Antibody substitutions against an SCP2 domain-containing protein

The target was an SCP2 domain-containing protein from Gammaproteobacteria: MSEAFIAKVPERIWAGGRPARARQWEAEFNVASWVRVTGARGRVELRVCCLDERGEQAVVVDCAEVQGEGSALLSGVVKLRLSDSVEQIQVTLGLSDPSMRYVVEELYMQRRGMALDPQDKLISNY

The starting antibody Fv, with heavy (H:) and light (L:) chains each numbered sequentially, was: VH: QITLKESGPTLVKPTQTLTLTCTFSGFSSSYVTRNASWIRQPPGKALEWLASIPSPNLNDYNPSLKSRLTVTKDTSKNQVVLTMTNMDPVDTATYYCARDKSSGFDYWGQGTLVTVSS VL: DIQMTQSPSSLSTSVGDRVTITCRASQDLIISLAWYQQKPGKAPKLLIYDADRLQSGVASRFSGSGSGTDFTFTISSLQPEDVATYFCQQDGIRPTTFGQGTKLEIK

The two are predicted to dock like this:
């Protein structure tokens, strides 16, 4: 499974919301992406990675089998353990064949428990 | 206190390969070579992003330069290495390493000027 | 690649004046834009990220606004130490790209 970097998640999406004086806490996110794939058949895996001083926490949001040229909707709810040491949250794709080509047409990441915000759309690429 | 420092040659001949090293200090050892990026600035011109290491097993390159670039890391030395092949006088620039955080580049090395000339 | 167009390319004004610099992106960035200050011979310094958030340790006279394709950077009251080149960076669409800069001088 090869990996492709898609986006850095803006800090406004994941920063804050710490329970009083907690060193670590959990947050849940709705994540969705439209991905168009060409070049080969295989699996596409949508992933969220949290980078902090302890390393990388990677969570699979969703996966799909692509039978040829076409678009897949990948969506799910992910739970991340957060702390003050979080440096970056990223969205990546896992691809089962390194010859697969892709276009991320849309990407949303919304913190659950928060009002919907147009800025929760991270990629709009028709 | 986090610091980054670029090291390598300041003069390179056309067609040679440039190798630059970014050394990190003041970091926890658990992720010292992570989130490193290379950016260059030709004299009087805009910055140009070259490459990043967004995660331990992922390298990312500017598509316009991808065939010429390689980024590697050495966690035992707290170093990230940029290799750029087939240097040309138009590649004369100040080369920076920087740390990529959730948004923007919050820590930068001092930069090193690389001149490509016969 | 996303083209960033800054305006103006240079600006000369007086201490205490309000300074406004704009960046226009060739595609919708949503809010993935940063502003930097660069003094001669120095590395860039991050001032504003995510369009309108002030970086830690940066003076409150600096601010940013905008979304989509049009972004604005403001210095509310220009100080002598603010003489520098200022530029934007889009980080929403790969590859990340930078504006050409605005040279700010004091009359």

Every structure and binding outcome here came from computation, and none was measured.

Consider first H:P54I, which replaced a CDR-H2 proline whose contacts were unknown, since the starting design could not be placed reliably on the target. Predicted binding improved. The isoleucine rested against target F5, suggesting that this aromatic ring suited a branched hydrophobic partner. This variant became the current lead.

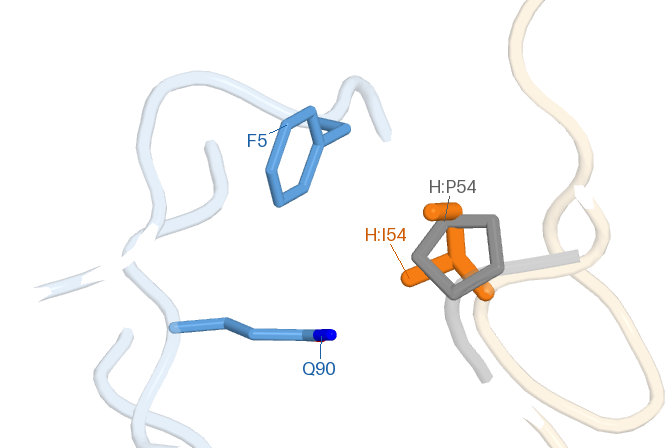
H:P54I is shown near target F5 and Q90, with the old side chain gray, the new one orange and target residues blue. These views use one predicted model apiece and draw its polar contacts as dashes; only those that persist from model to model count as bonds in the text.

The next variant combined H:Y31F in CDR-H1 with L:R94Q in CDR-L3. The tyrosine had lain against target E53, and the arginine had grazed target F5. Under this pair, predicted affinity went down. No dependable binding arrangement emerged, so neither the missing hydroxyl nor the missing charge could be singled out.

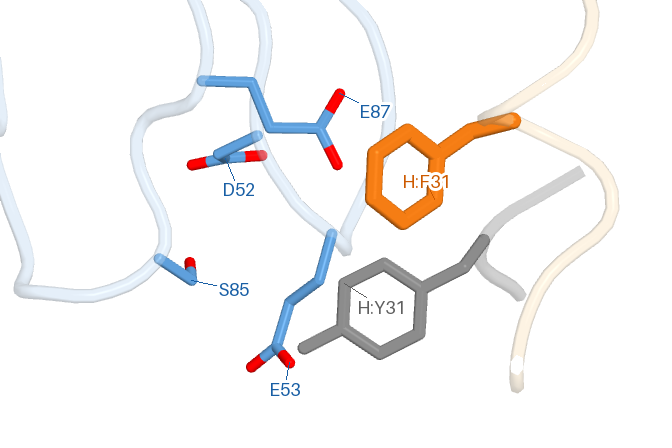
H:Y31F is overlaid on the earlier design's pose, near target D52, E53, S85 and E87.

H:R34Y replaced a CDR-H1 arginine that contacted target L51 and G55 and hydrogen-bonded to the backbone of D52 and G55. The prediction was much weaker binding. The antibody no longer had a well-defined position, perhaps because tyrosine could not reproduce the bonds that arginine's flexible, donor-rich side chain made to the backbone.

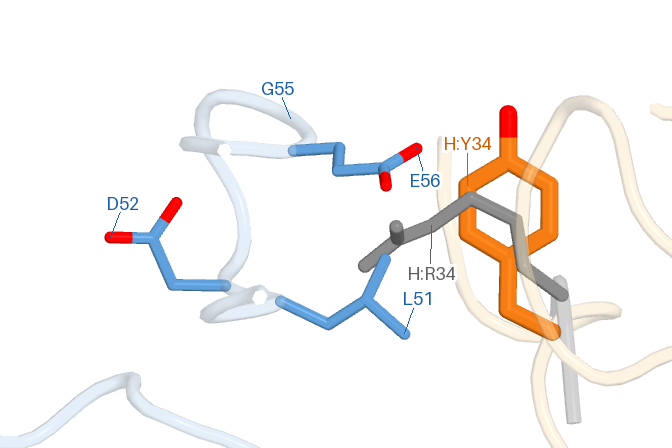
H:R34Y is shown with target L51, D52, G55 and E56.

H:N35L in CDR-H1 came together with L:I31R in CDR-L1. The asparagine had only brushed target E87 and Q88, while the isoleucine had packed against target R12 and Q119. Incorporating both was predicted to boost affinity greatly, and both entered the current lead. H:L35 fitted against E87 and Q88. L:R31 kept the isoleucine's partners and added a hydrogen bond to Q119, though its charge lay close to that of R12. A new salt bridge from L:D50 to target R12 may have offset the repulsion. The gain belonged to the pair as a whole.

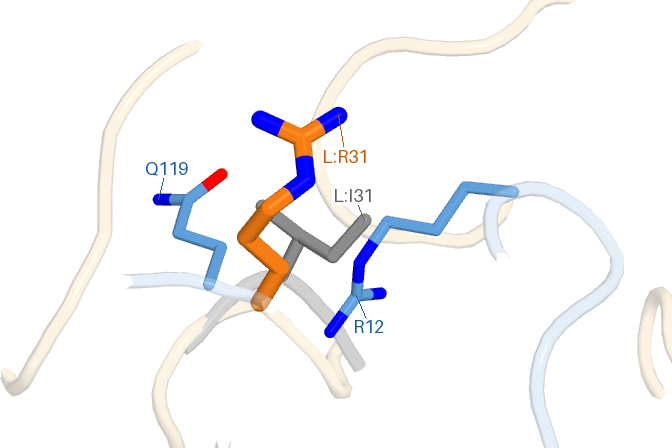
L:I31R is shown with target R12 and Q119.

H:T33D changed a CDR-H1 threonine that had no persistent contact with the target. It improved modelled binding and joined the current lead. The aspartate found no steady partner either. Elsewhere, H:D60 settled against target F5 and H:D100 against target K8, while H:K101 lost a backbone hydrogen bond to K8. The benefit was probably indirect, perhaps through loop positioning.

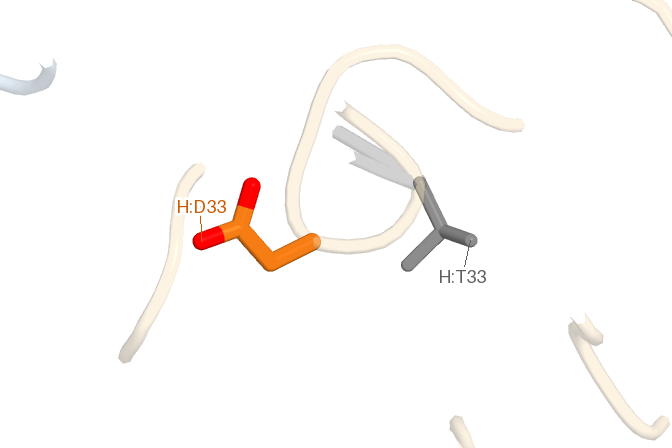
H:T33D is shown with the old binder overlaid on the new pose and no target residue close enough to draw.

H:D100S removed a CDR-H3 aspartate that packed and formed a salt bridge with target K8 and made a backbone hydrogen bond to target Q88. Under this substitution, computed affinity fell sharply. Serine only skimmed those residues. H:Y31 gained a hydrogen bond to the target G55 backbone, but H:R34 lost its hold on target L51 and E87, and L:D50 its packing on target R12. The charge pair with K8 likely helped seat the wider interface.

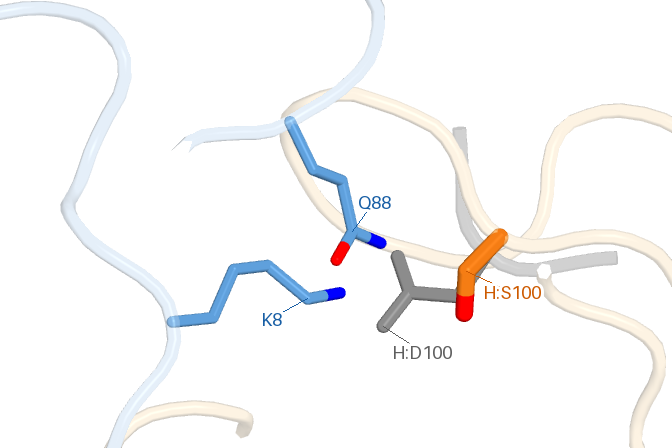
H:D100S is shown with target K8 and Q88.

H:L58R replaced a CDR-H2 leucine lying across target E3, A4 and F5. The predicted call was reduced binding. Arginine formed a salt bridge with E3 but left A4 and F5, and H:D60 also parted from F5. The new charge pair apparently did not repay the lost nonpolar contact.

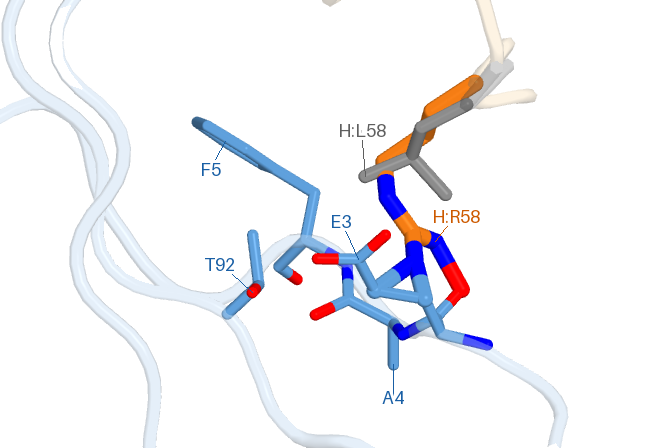
H:L58R is shown with target E3, A4, F5 and T92.

H:Y31T and H:L35I were tried together. In the current lead, the tyrosine made only glancing contact with target E53, while the leucine nestled against target L51, E87 and Q88. Incorporating both was expected to reduce affinity greatly. Threonine had no lasting partner, isoleucine missed E87, and H:S55 came away from L51, although L:Q27 gained a hydrogen bond to target N125 and L:R94 packed against target F5. Branching nearer the backbone may have spoiled the fit at H:35, but neither substitution was tested alone.

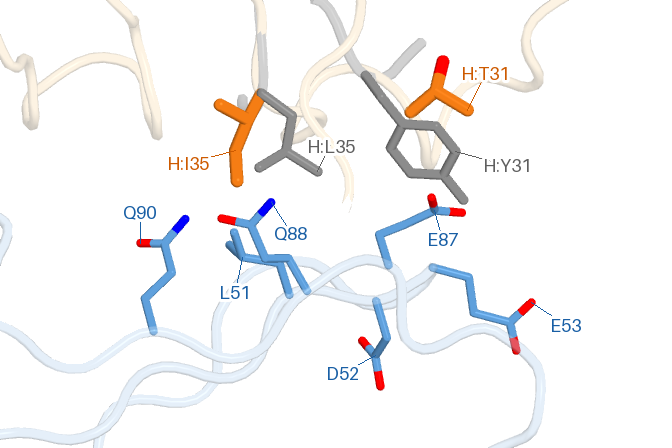
H:L35I and H:Y31T are shown with target L51, D52, E53, E87, Q88 and Q90.

Consider next L:D50Y, at a CDR-L2 aspartate that sat against target R12 in a salt bridge. It greatly worsened predicted binding. The complex could no longer be modelled with confidence. A bulky neutral ring presumably left the neighbouring positive charges of target R12 and L:R31 unbalanced.

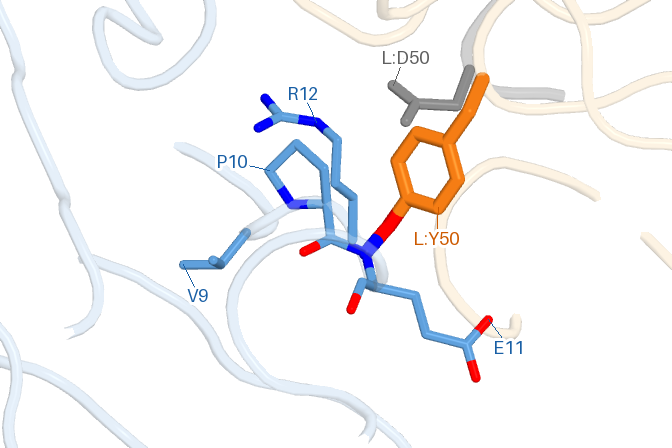
L:D50Y is shown with target V9, P10, E11 and R12.

H:Y31N changed only the tyrosine that grazed target E53. Under it, predicted affinity held about steady, and the current lead was retained. Asparagine brushed target E87 instead, suggesting that the aromatic ring had contributed little.

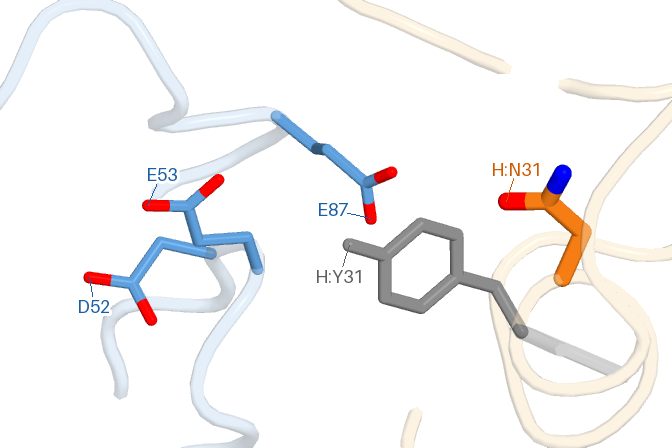
H:Y31N is shown with target D52, E53 and E87.

L:R31S shortened the arginine that lay along target R12 and Q119 and hydrogen-bonded to the latter. The computed result was far weaker binding. Serine hydrogen-bonded to R12 but lost Q119, and H:D100 stopped packing against target K8. Arginine's reach seemed to be worth more than relief from the like charge.

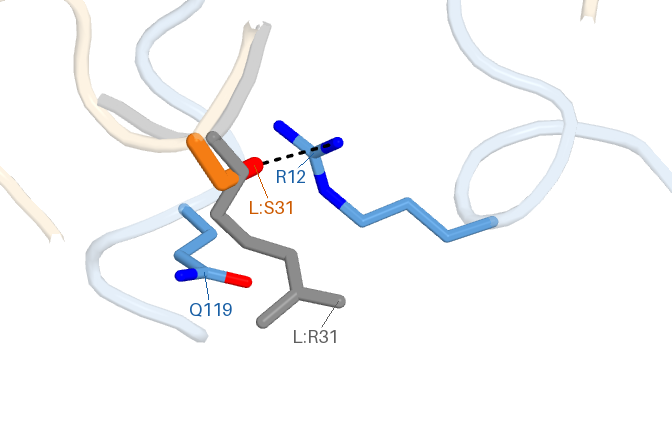
L:R31S is shown with target R12 and Q119.

H:R99K exchanged a CDR-H3 arginine that formed a salt bridge with target E87. Incorporating lysine was predicted to leave affinity about the same, and it was not carried forward. Lysine made no stable target contact. The bridge therefore looked dispensable, possibly because H:R34 also paired with E87 in the current lead.

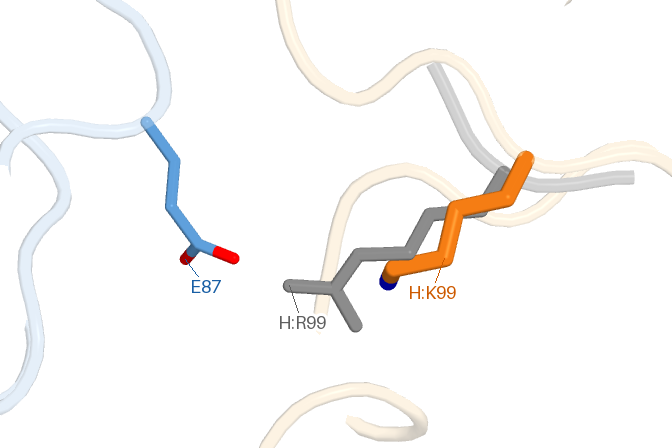
H:R99K is shown with target E87.

H:S55R in CDR-H2 was paired with L:D50E. The serine had touched target L51, and the aspartate had bridged to target R12. Together they left modelled binding essentially unchanged, so the current lead stood. H:R55 formed salt bridges with target E3 and E56, hydrogen-bonded to Q90, and contacted C49 and L51. L:E50 preserved the R12 bridge and reached target P10 and the backbone of E11 and R12, but approached the negative charge of E11. L:Y49 and L:R53 also engaged E11, and H:K101 regained its bond to target K8. Meanwhile, H:I54 lost a backbone hydrogen bond to Q90 and H:D100 its packing on K8. Gains and losses may have cancelled.

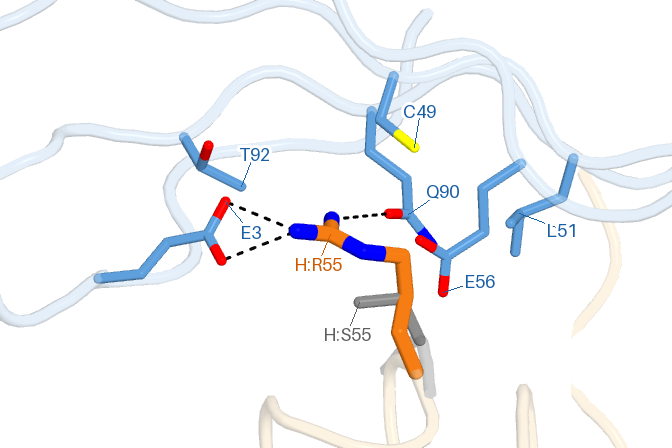
H:S55R is shown with target E3, C49, L51, E56, Q90 and T92.

H:L58H accompanied L:I30F in CDR-L1. The leucine had covered target E3, A4 and F5, and the isoleucine target Q119, K121 and L122. Under these substitutions, expected affinity dropped steeply. Histidine kept the leucine's partners and added hydrogen bonds to the E3 and F5 backbone, while phenylalanine left Q119 and spread over target K121 through S124. L:R53 gained a salt bridge to target E11, and H:S55 lost target L51. These contacts did not explain so large a decline or show which ring was responsible.

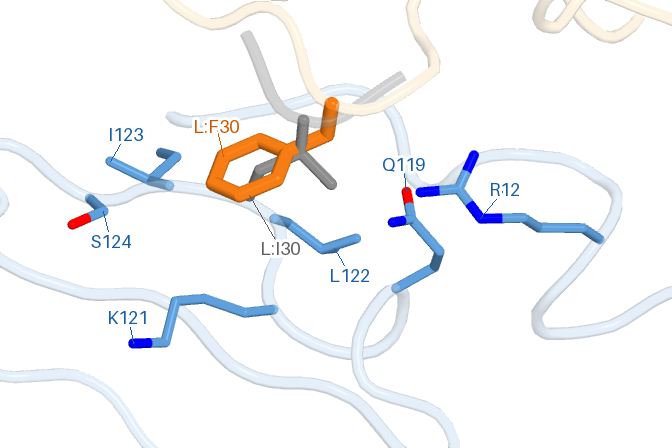
L:I30F is shown with target R12, Q119 and K121 through S124.

H:Y31R put a positive charge in place of the tyrosine that lightly touched target E53. The predicted call was no appreciable change, and the current lead was kept. Arginine found no consistent partner despite the acidic residues nearby, again suggesting a peripheral position.

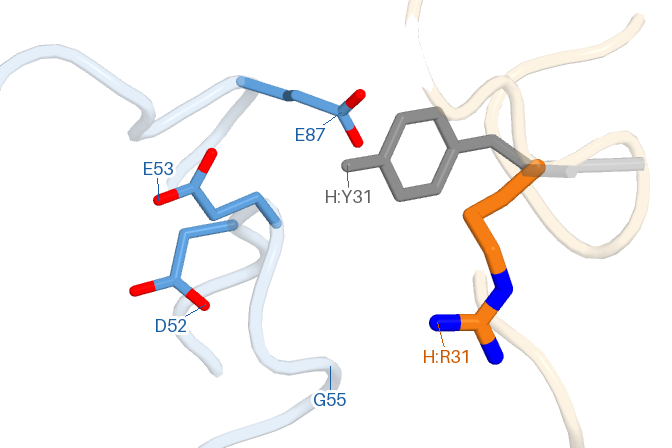
H:Y31R is shown with target D52, E53, G55 and E87.

The best design overall carried H:T33D, H:N35L, H:P54I and L:I31R, and was predicted to bind far better than the start, with a confidently modelled interface: VH: QITLKESGPTLVKPTQTLTLTCTFSGFSSSYVDRLASWIRQPPGKALEWLASIISPNLNDYNPSLKSRLTVTKDTSKNQVVLTMTNMDPVDTATYYCARDKSSGFDYWGQGTLVTVSS VL: DIQMTQSPSSLSTSVGDRVTITCRASQDLIRSLAWYQQKPGKAPKLLIYDADRLQSGVASRFSGSGSGTDFTFTISSLQPEDVATYFCQQDGIRPTTFGQGTKLEIK

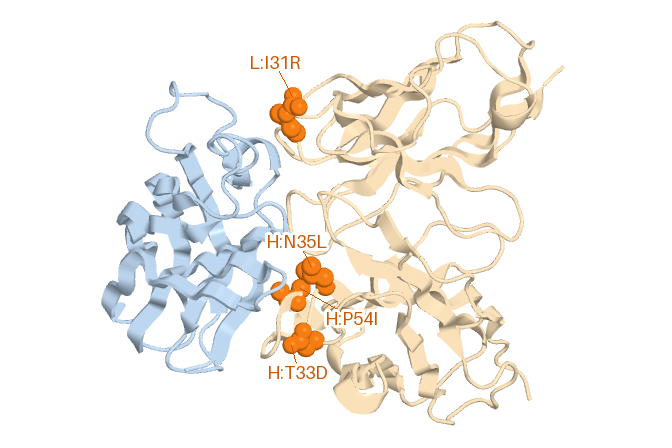
The final complex is shown with the target pale blue, the binder pale orange and side chains that differ from the start as orange spheres.

The predictions favored aliphatic side chains against the target's strands: isoleucine at H:54 and leucine at H:58 around target F5, and leucine at H:35 against target L51, E87 and Q88. Isoleucine at L:30 covered target Q119, K121 and L122, although both it and H:35 were varied only in pairs. The predictions also favored acids facing the target's basic residues, with H:D100 and the untested L:D91 at K8, and L:D50 at R12, where glutamate was tolerated alongside H:S55R. Arginine's length and hydrogen bonding suited H:34, reaching target D52 and E87, and L:31, reaching target Q119. Aspartate was preferred at H:33 without steady contact, while H:31 accepted asparagine or arginine and H:99 accepted lysine.

The changes to avoid, by these predictions, were serine at H:100 or L:31, tyrosine at H:34 or L:50, and arginine at H:58, along with the pairs H:Y31F with L:R94Q, H:Y31T with H:L35I, and H:L58H with L:I30F. Added contacts alone did not ensure better predicted binding.